# Mutating a minibinder against methanogenesis marker protein 17

The target is methanogenesis marker protein 17 from Methanomethylovorans sp. PtaU1.Bin093.

Target sequence: MKMPVFHNRKQSLIRVDDISINTEPLLHRLAHARGLKMRVAHTEKILPCIADPWKLRIIAQLDEAPDLPLIARYLDGKYSEKLGMVIVRSGIIELNFFQNGQVTIRMVDSESEAIEFVNRMLTMAYHKAMIAGDL

Starting binder sequence: QIDLSKYKSKVKYVRYLPVWGYDDDNDPYILFLFTFYDKNGNIVGNLSAPAPPDEDDDDEEIERLAKAAAAVLIKELAEENQ

This is the structural model for those sequences.
């Protein structure tokens, strides 16, 4: 499975008043610009990992229930219909998505990095599904 | 050309993060993760936009593309709520 490769992780905060851009030469590259709204709503627990106490295990809640078959397909996750969950692994990081909208993530360095990683993975899965025509 | 001054009462700030990835056919793509804020710092939208990369893109071109995507999405976000 190919996990996302993050070549530029610098976040930028800009004022809308400072955006001065002619979009017309770029329109062909923006053909599928479409917002996805599913995100982490809040963090419920932050715990140290047993295997490495300098790493965190985070339990969070999504703002809506995820489509587990879709997540499993597009993130190459292991789906258990019986347990209502999908396991996605990337290196030492493990994500578990549950049908009730709970997500667990382990072996991360901070709460903010965990939330950002979950949001990126969800966004990638749903955009891949949209491009493939499954949405 | 999008005139963003019409929307500044609704959306004042944008935070974005570019992410590179590959699709199922091993083709590269860029995904921009945007958070839009009003003047008080309240989140008024979380939106994302895919864009196919150009192999000649540098950091400046990626920034220009992100700003163009943000402008398109700000217009859509503001007009959806009217």
């Amino acid at each position: 499975m190919k996990m996302p490769v993050f070549h530029n992780r610098k976040q930028s905060l800009i004022r809308v008043d400072d955006i001065s851009i002619n979009t017309e030469p770029l329109l062909h590259r923006l053909a599928h610009a479409r917002g996805l709204k599913m995100r982490v709503a809040h963090t419920e627990k932050i715990l140290p990992c047993i295997a490495d106490p300098w790493k965190l295990r985070i339990i969070a809640q999504l703002d809506e229930a995820p489509d587990l078959p879709l997540i499993a397909r597009y993130l190459d996750g292991k789906y258990s219909e019986k347990l209502g969950m999908v396991i996605v692994r990337s290196g030492i990081i493990e994500l578990n998505f549950f049908q009730n909208g709970q997500v667990t993530i382990r072996m991360v360095d901070s709460e903010s990095e965990a939330i950002e990683f979950v949001n990126r993975m969800l966004t990638m899965a749903y955009h891949k599904a949209m491009i493939a025509g499954d949405l | 050309q999008i005139d963003l001054s019409k929307y500044k009462s609704k959306v004042k700030y944008v935070r974005y993060l570019p992410v590179w990835g590959y699709d199922d056919d091993n083709d590269p793509y860029i995904l921009f993760l945007f958070t839009f804020y009003d003047k008080n710092g309240n989140i008024v939208g979380n939106l994302s936009a895919p864009a196919p990369p150009d192999e000649d893109d540098d950091d400046e071109e990626i920034e220009r593309l992100a700003k163009a995507a943000a402008a398109v999405l700000i217009k859509e976000l503001a007009e959806e709520n009217q």

All structures and binding effects here are computed predictions, not measurements.

## Step 1

Does the K8F, V19L, A69R variant bind the target less well than the parent sequence, meaning the best design so far?

Result: Yes, it is predicted to bind less well. The mutations enlarge a hydrophobic side chain on the binder's first strand, remove a positive charge from its first helix and add one to its second. Neither design can be placed reliably on the target, so contacts offer no explanation. The starting design remains the parent.

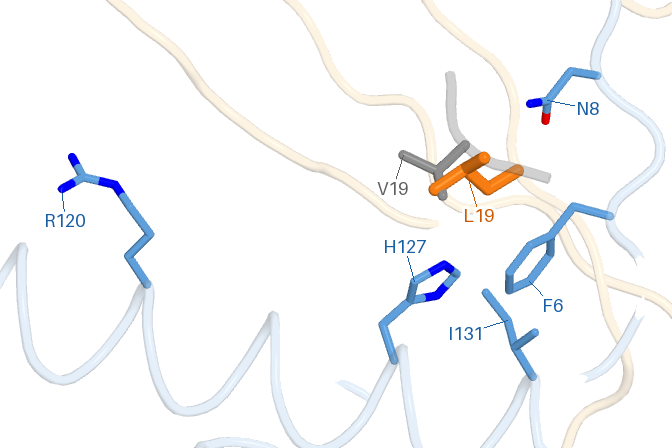
V19L near target F6, R120 and H127, with the old side chain gray, the new one orange and target residues blue. In every panel, a dashed line is a polar contact in that particular model; a bond that most other predictions lack is treated as absent in the text.

## Step 2

Do A68Y and A71E make the binder–target association less stable?

Result: Yes, the modelled association becomes less stable, and both are dropped. Two small alanines on the binder's second helix give way to a bulky ring and an acid. With the binding geometry still uncertain, their partners are unknown.

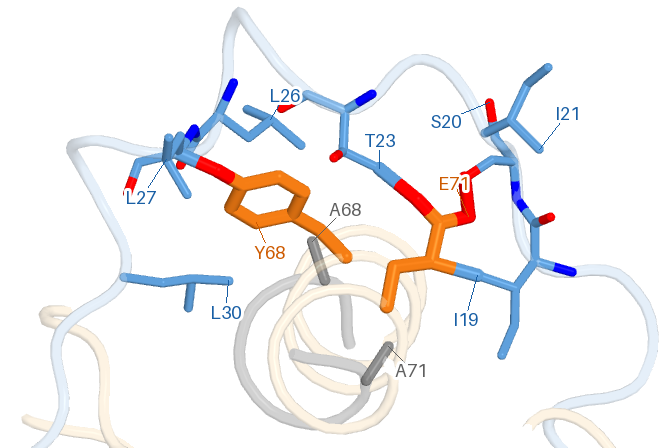
A68Y and A71E near target I21, T23, L26 and L27.

## Step 3

What is your call on Y13E, L47K and S48E: keep, cut or indifferent?

Result: Cut; predicted binding worsens. All three put charges on the binder's first or third strand. Losing tyrosine and leucine could cost nonpolar packing, but there is no dependable complex in which to check that inference.

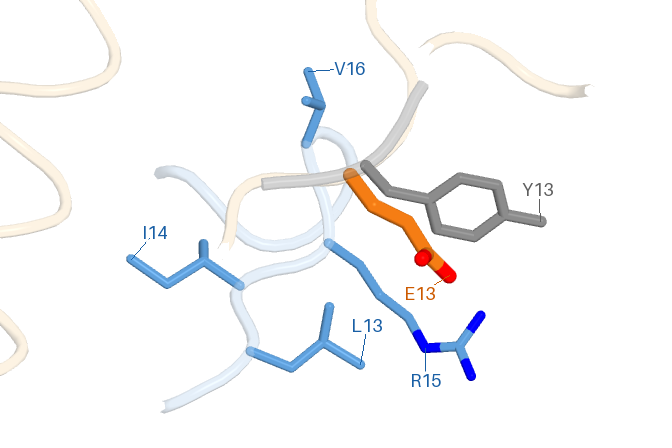
Y13E near target L13, I14, R15 and V16, with the parent overlaid on the variant's pose.

## Step 4

What consequence do L17I, N26G and D54E have for binding?

Result: Computed binding becomes weaker, so the parent sequence stands. The binder gains a beta-branched residue in its first strand, a flexible glycine in its second and a longer acid in a loop. Its placement remains unresolved, and no single mutation can be blamed.

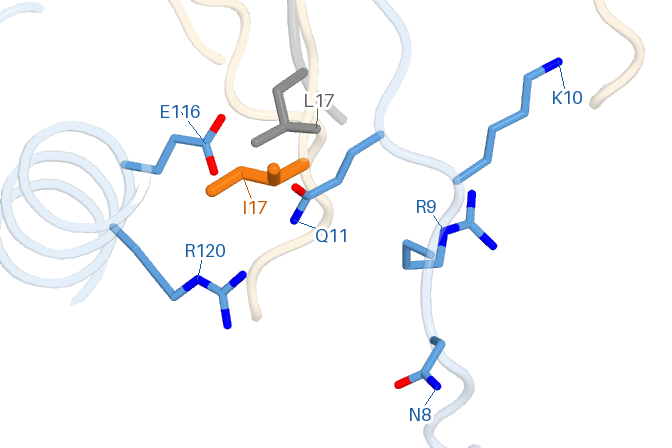
L17I near target Q11, E116 and R120.

## Step 5

L4Y and Y13Q would impair recognition of the target. True?

Result: True, recognition is expected to suffer, and neither is kept. An aromatic ring enters the binder's opening loop while another leaves its first strand. The models are too uncertain to tie the loss to a contact.

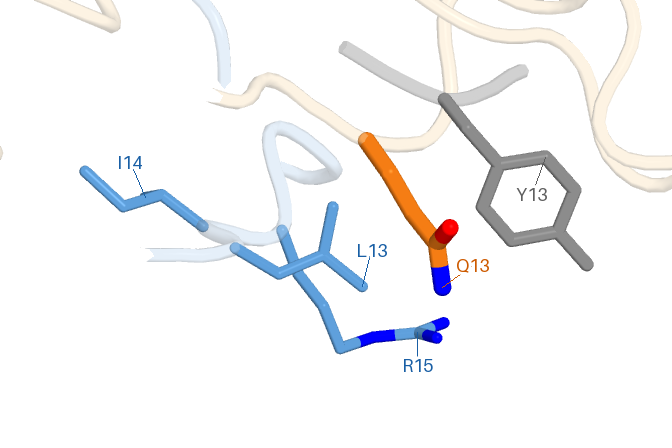
Y13Q near target L13, I14 and R15, with the parent overlaid on the variant's pose.

## Step 6

Does binding rise after V19D, D54S and A68M?

Result: No, it is predicted to fall, and the set is discarded. Aspartate generally suits a strand less well than valine, which may matter here. However, the binder also loses a loop charge and gains bulk on a helix, and no trustworthy contacts separate these effects.

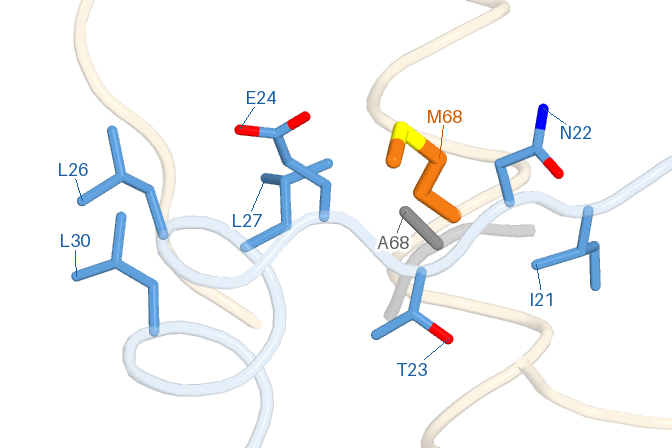
A68M near target T23, L26, L27 and L30.

## Step 7

Does the L17I, P50R, D54E variant bind less well than the parent sequence?

Result: No, it is predicted to bind better and becomes the new parent. The binder now takes a well-defined position. Its I17 rests against target R120, and its loop residue E54 forms a salt bridge with target R29. On its third strand, R50 touches target I131 and makes a backbone hydrogen bond with target A31.

Proline lacks a backbone NH and restricts strand geometry, so removing it plausibly helps this strand pair with the target. L17I and D54E also appeared in step 4, which points toward P50R, although the presence of N26G there prevents a clean comparison.

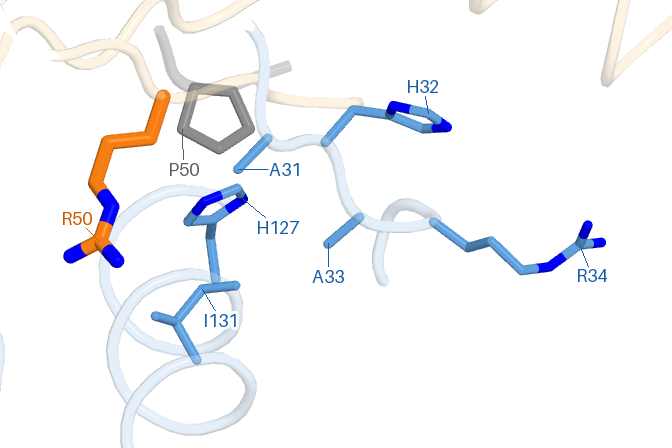
P50R near target A31, H32, H127 and I131.

## Step 8

Do L4D and E80K make the association less stable?

Result: Yes, predicted stability drops, and both are rejected. In the parent, binder loop residue L4 lies against target I19, while E80 on the second helix pairs with target R34. The variant has no reliable placement. Aspartate probably suits the hydrophobic contact poorly, and lysine would turn attraction to the arginine into repulsion; either could explain the loss.

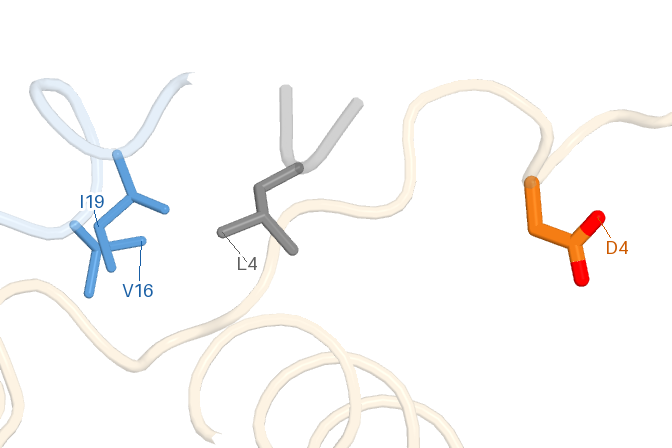
L4D near target V16 and I19, with the variant overlaid on the parent's pose.

## Step 9

Keep, cut or indifferent: where do R15E, E54D and E61L fall?

Result: Cut; modelled binding worsens greatly. In the parent, binder R15 on the first strand forms a salt bridge with target E116 and lies against target Q11, L13 and R120. Glutamate there could repel that target acid. Shortening binder E54 may strain its bridge to target R29, and E61L removes a helix acid that grazes target L26 and R29. The variant loses its defined position, leaving each mutation's share unknown.

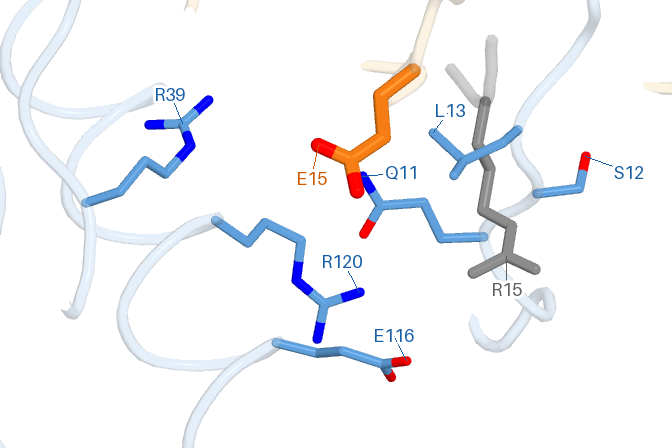
R15E near target Q11, L13, E116 and R120.

## Step 10

What do A51L and E54S do to binding?

Result: Predicted binding becomes far weaker, and neither is carried forward. Binder A51, on the third strand, and E54 both contact target R29 in the parent, whereas the variant cannot be placed with confidence. Leucine may crowd that arginine, and serine cannot replace glutamate's salt bridge.

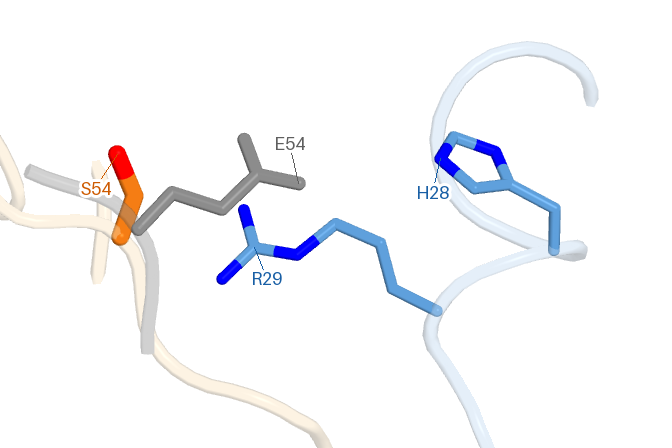
E54S near target H28 and R29, with the variant overlaid on the parent's pose.

## Step 11

Q1I and R15A would impair recognition of the target. True?

Result: Not true; computed recognition stays about steady, and the parent is retained. Binder residue 1 touches target N22 either way. Binder A15 gives up the bridge to target E116 and most of its packing, but also escapes the nearby positive charge of target R120. Meanwhile, binder K8 gains a salt bridge with target D17, and binder Y16 a backbone bond with target S12.

These changes may offset one another. Arginine therefore looks dispensable at binder position 15, though an acid might still be harmful.

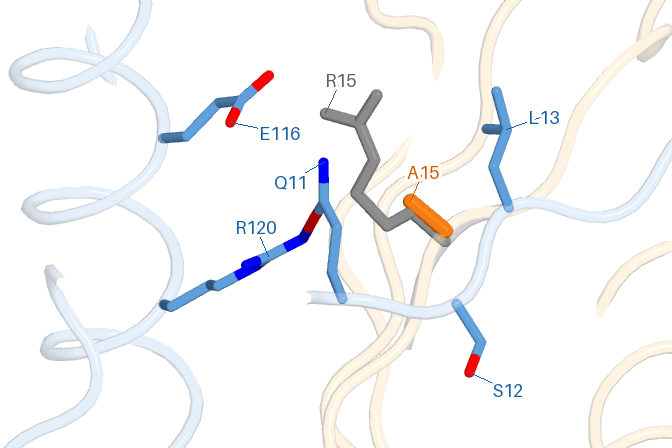
R15A near target Q11, S12, E116 and R120.

## Step 12

Can you determine whether binding rises after W20F and R50S?

Result: Yes, predicted binding rises sharply, and this variant becomes the parent. Binder S50 loses arginine's contact with target I131, but its backbone now bonds with target H32 as well as A31. It also sits against target H127 and hydrogen-bonds to it. A small polar side chain may let the paired strands settle more closely.

Elsewhere, binder Q1, K8 and Y16 gain interactions with target E24, D17 and S12, respectively, while binder T35 and Y37 lose theirs with target R120 and L13. Binder residue 20, on the first strand, makes no lasting target contact in either form. The contacts thus favor R50S as the cause, but W20F could contribute through the fold.

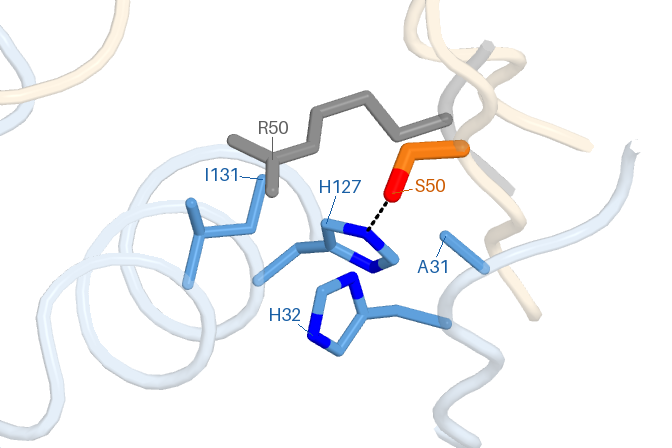
R50S near target A31, H32, H127 and I131.

## Step 13

Does the Q1A, N26G variant bind less well than the parent sequence?

Result: No, it is expected to bind better, and both mutations are carried forward. At the binder's N terminus, A1 keeps the backbone hydrogen bond to target E24 and adds packing against target I21, a suitable partner for a methyl group. Binder I43 gains a backbone bond to target R39, and binder E80 a salt bridge with target K37. Binder residue 26 has no persistent target contact before or after, so any contribution from it is probably indirect. Neither mutation is tested alone.

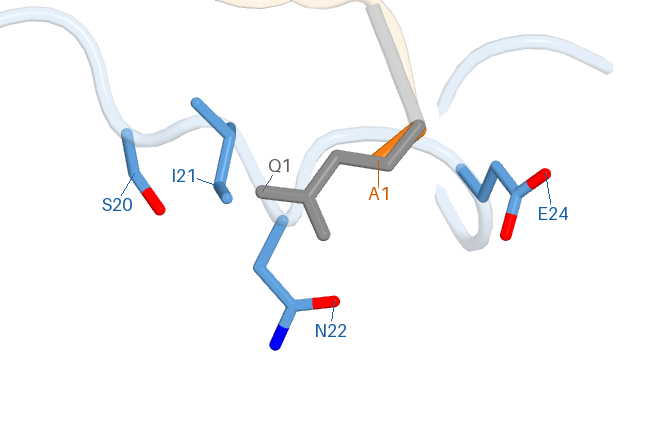
Q1A near target I21, N22 and E24.

## Step 14

Do D24Y, L33W and P52E destabilize the association?

Result: Yes, the modelled association is much less stable, so the parent stays. There, binder loop residue D24 pairs with target R73, second-strand L33 nestles against target R120, T123 and M124, and the backbone of binder P52 bonds to target R29. Tyrosine removes the charge, tryptophan may be too large against the target helix, and losing proline may loosen a loop. The variant's position is too uncertain to distinguish these possibilities.

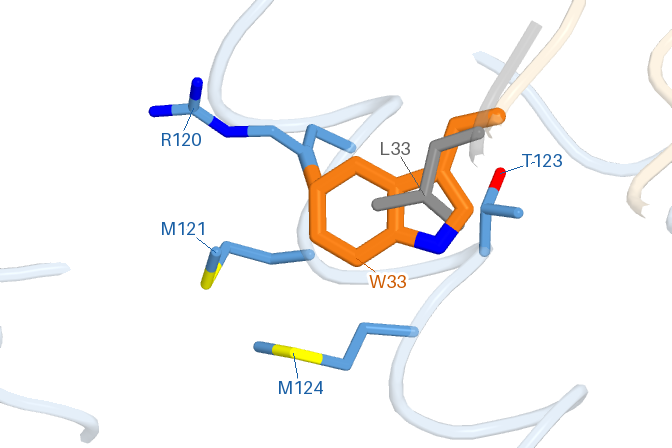
L33W near target R120, T123 and M124.

## Step 15

What is your call on L31V and A69E: keep, cut or indifferent?

Result: Cut; predicted binding is far worse. Binder V31, on the second strand, still touches target M124 and H127, and helix residue E69 still touches target L30. Valine may fill the space less well, however, and a carboxylate against leucine probably sheds water without compensation.

Binder E54 gains a hydrogen bond to target H28, but binder V19 leaves target P4, and backbone bonds to target L36 and R39 disappear. Keeping the same neighbors does not guarantee the same fit.

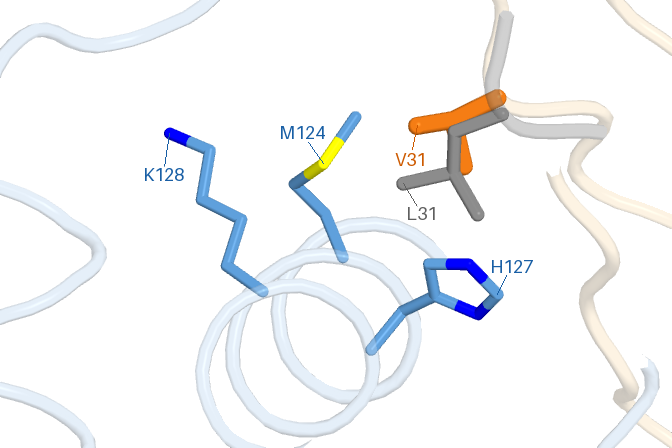
L31V near target M124, H127 and K128.

## Step 16

What consequence do D57Q and R64H have for binding?

Result: Computed binding becomes much weaker, and both are dropped. Neutral Q57 in the binder's loop only brushes target R29, where aspartate made a salt bridge. That arginine also loses its bridge with binder E61 and its bond to the binder's P52 backbone. On the second helix, binder H64 packs more fully against target L26, apparently too small a gain to offset the disrupted charge network.

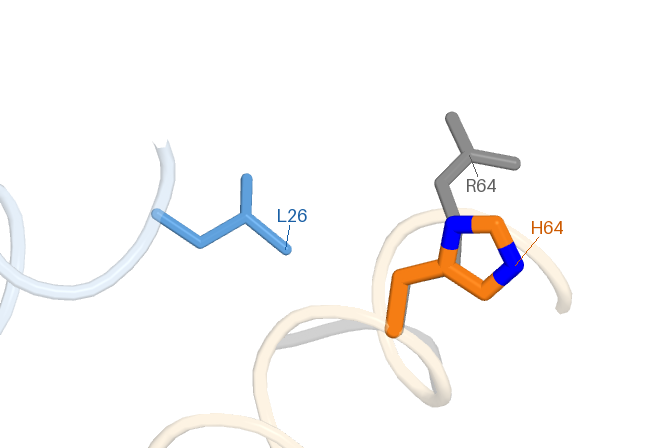
R64H near target L26.

## The resulting design and what the target wants

The best design comes from step 13 and is predicted to bind far better than the start. It carries Q1A, L17I, W20F, N26G, P50S and D54E.

Final sequence: AIDLSKYKSKVKYVRYIPVFGYDDDGDPYILFLFTFYDKNGNIVGNLSASAPPEEDDDDEEIERLAKAAAAVLIKELAEENQ

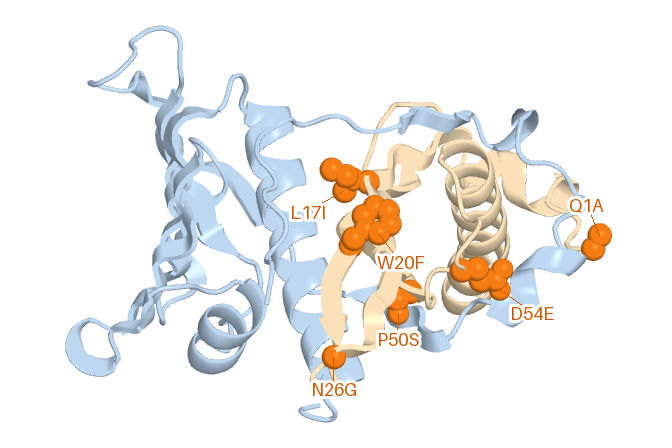
The final complex, with the target pale blue, the binder pale orange and side chains that differ from the start as orange spheres.

The predictions favor backbone pairing along two target strands. Binder residues 12, 14 and 16 pair with target V16, I14 and S12, while binder residues 46, 48 and 50 pair with target L36, R34 and A31/H32. Small hydroxyl side chains suit binder positions 48 and 50, where they reach target H127. The best designs have serine at 50, rather than arginine or proline.

They also favor acids at binder positions 54, 57 and 61 around target R29, with binder D24 and E80 meeting other positive charges. Hydrophobic side chains of modest size supply the packing: binder L31 and L33 against the target helix around M124, binder L4 against target V16 and I19, and binder A69 against target L30.

The models argue against neutralizing the acids around target R29, charging the hydrophobic contacts, shrinking binder L31, or adding bulk at binder positions 33 and 51. Because every step combines mutations, these preferences for individual positions remain inferences.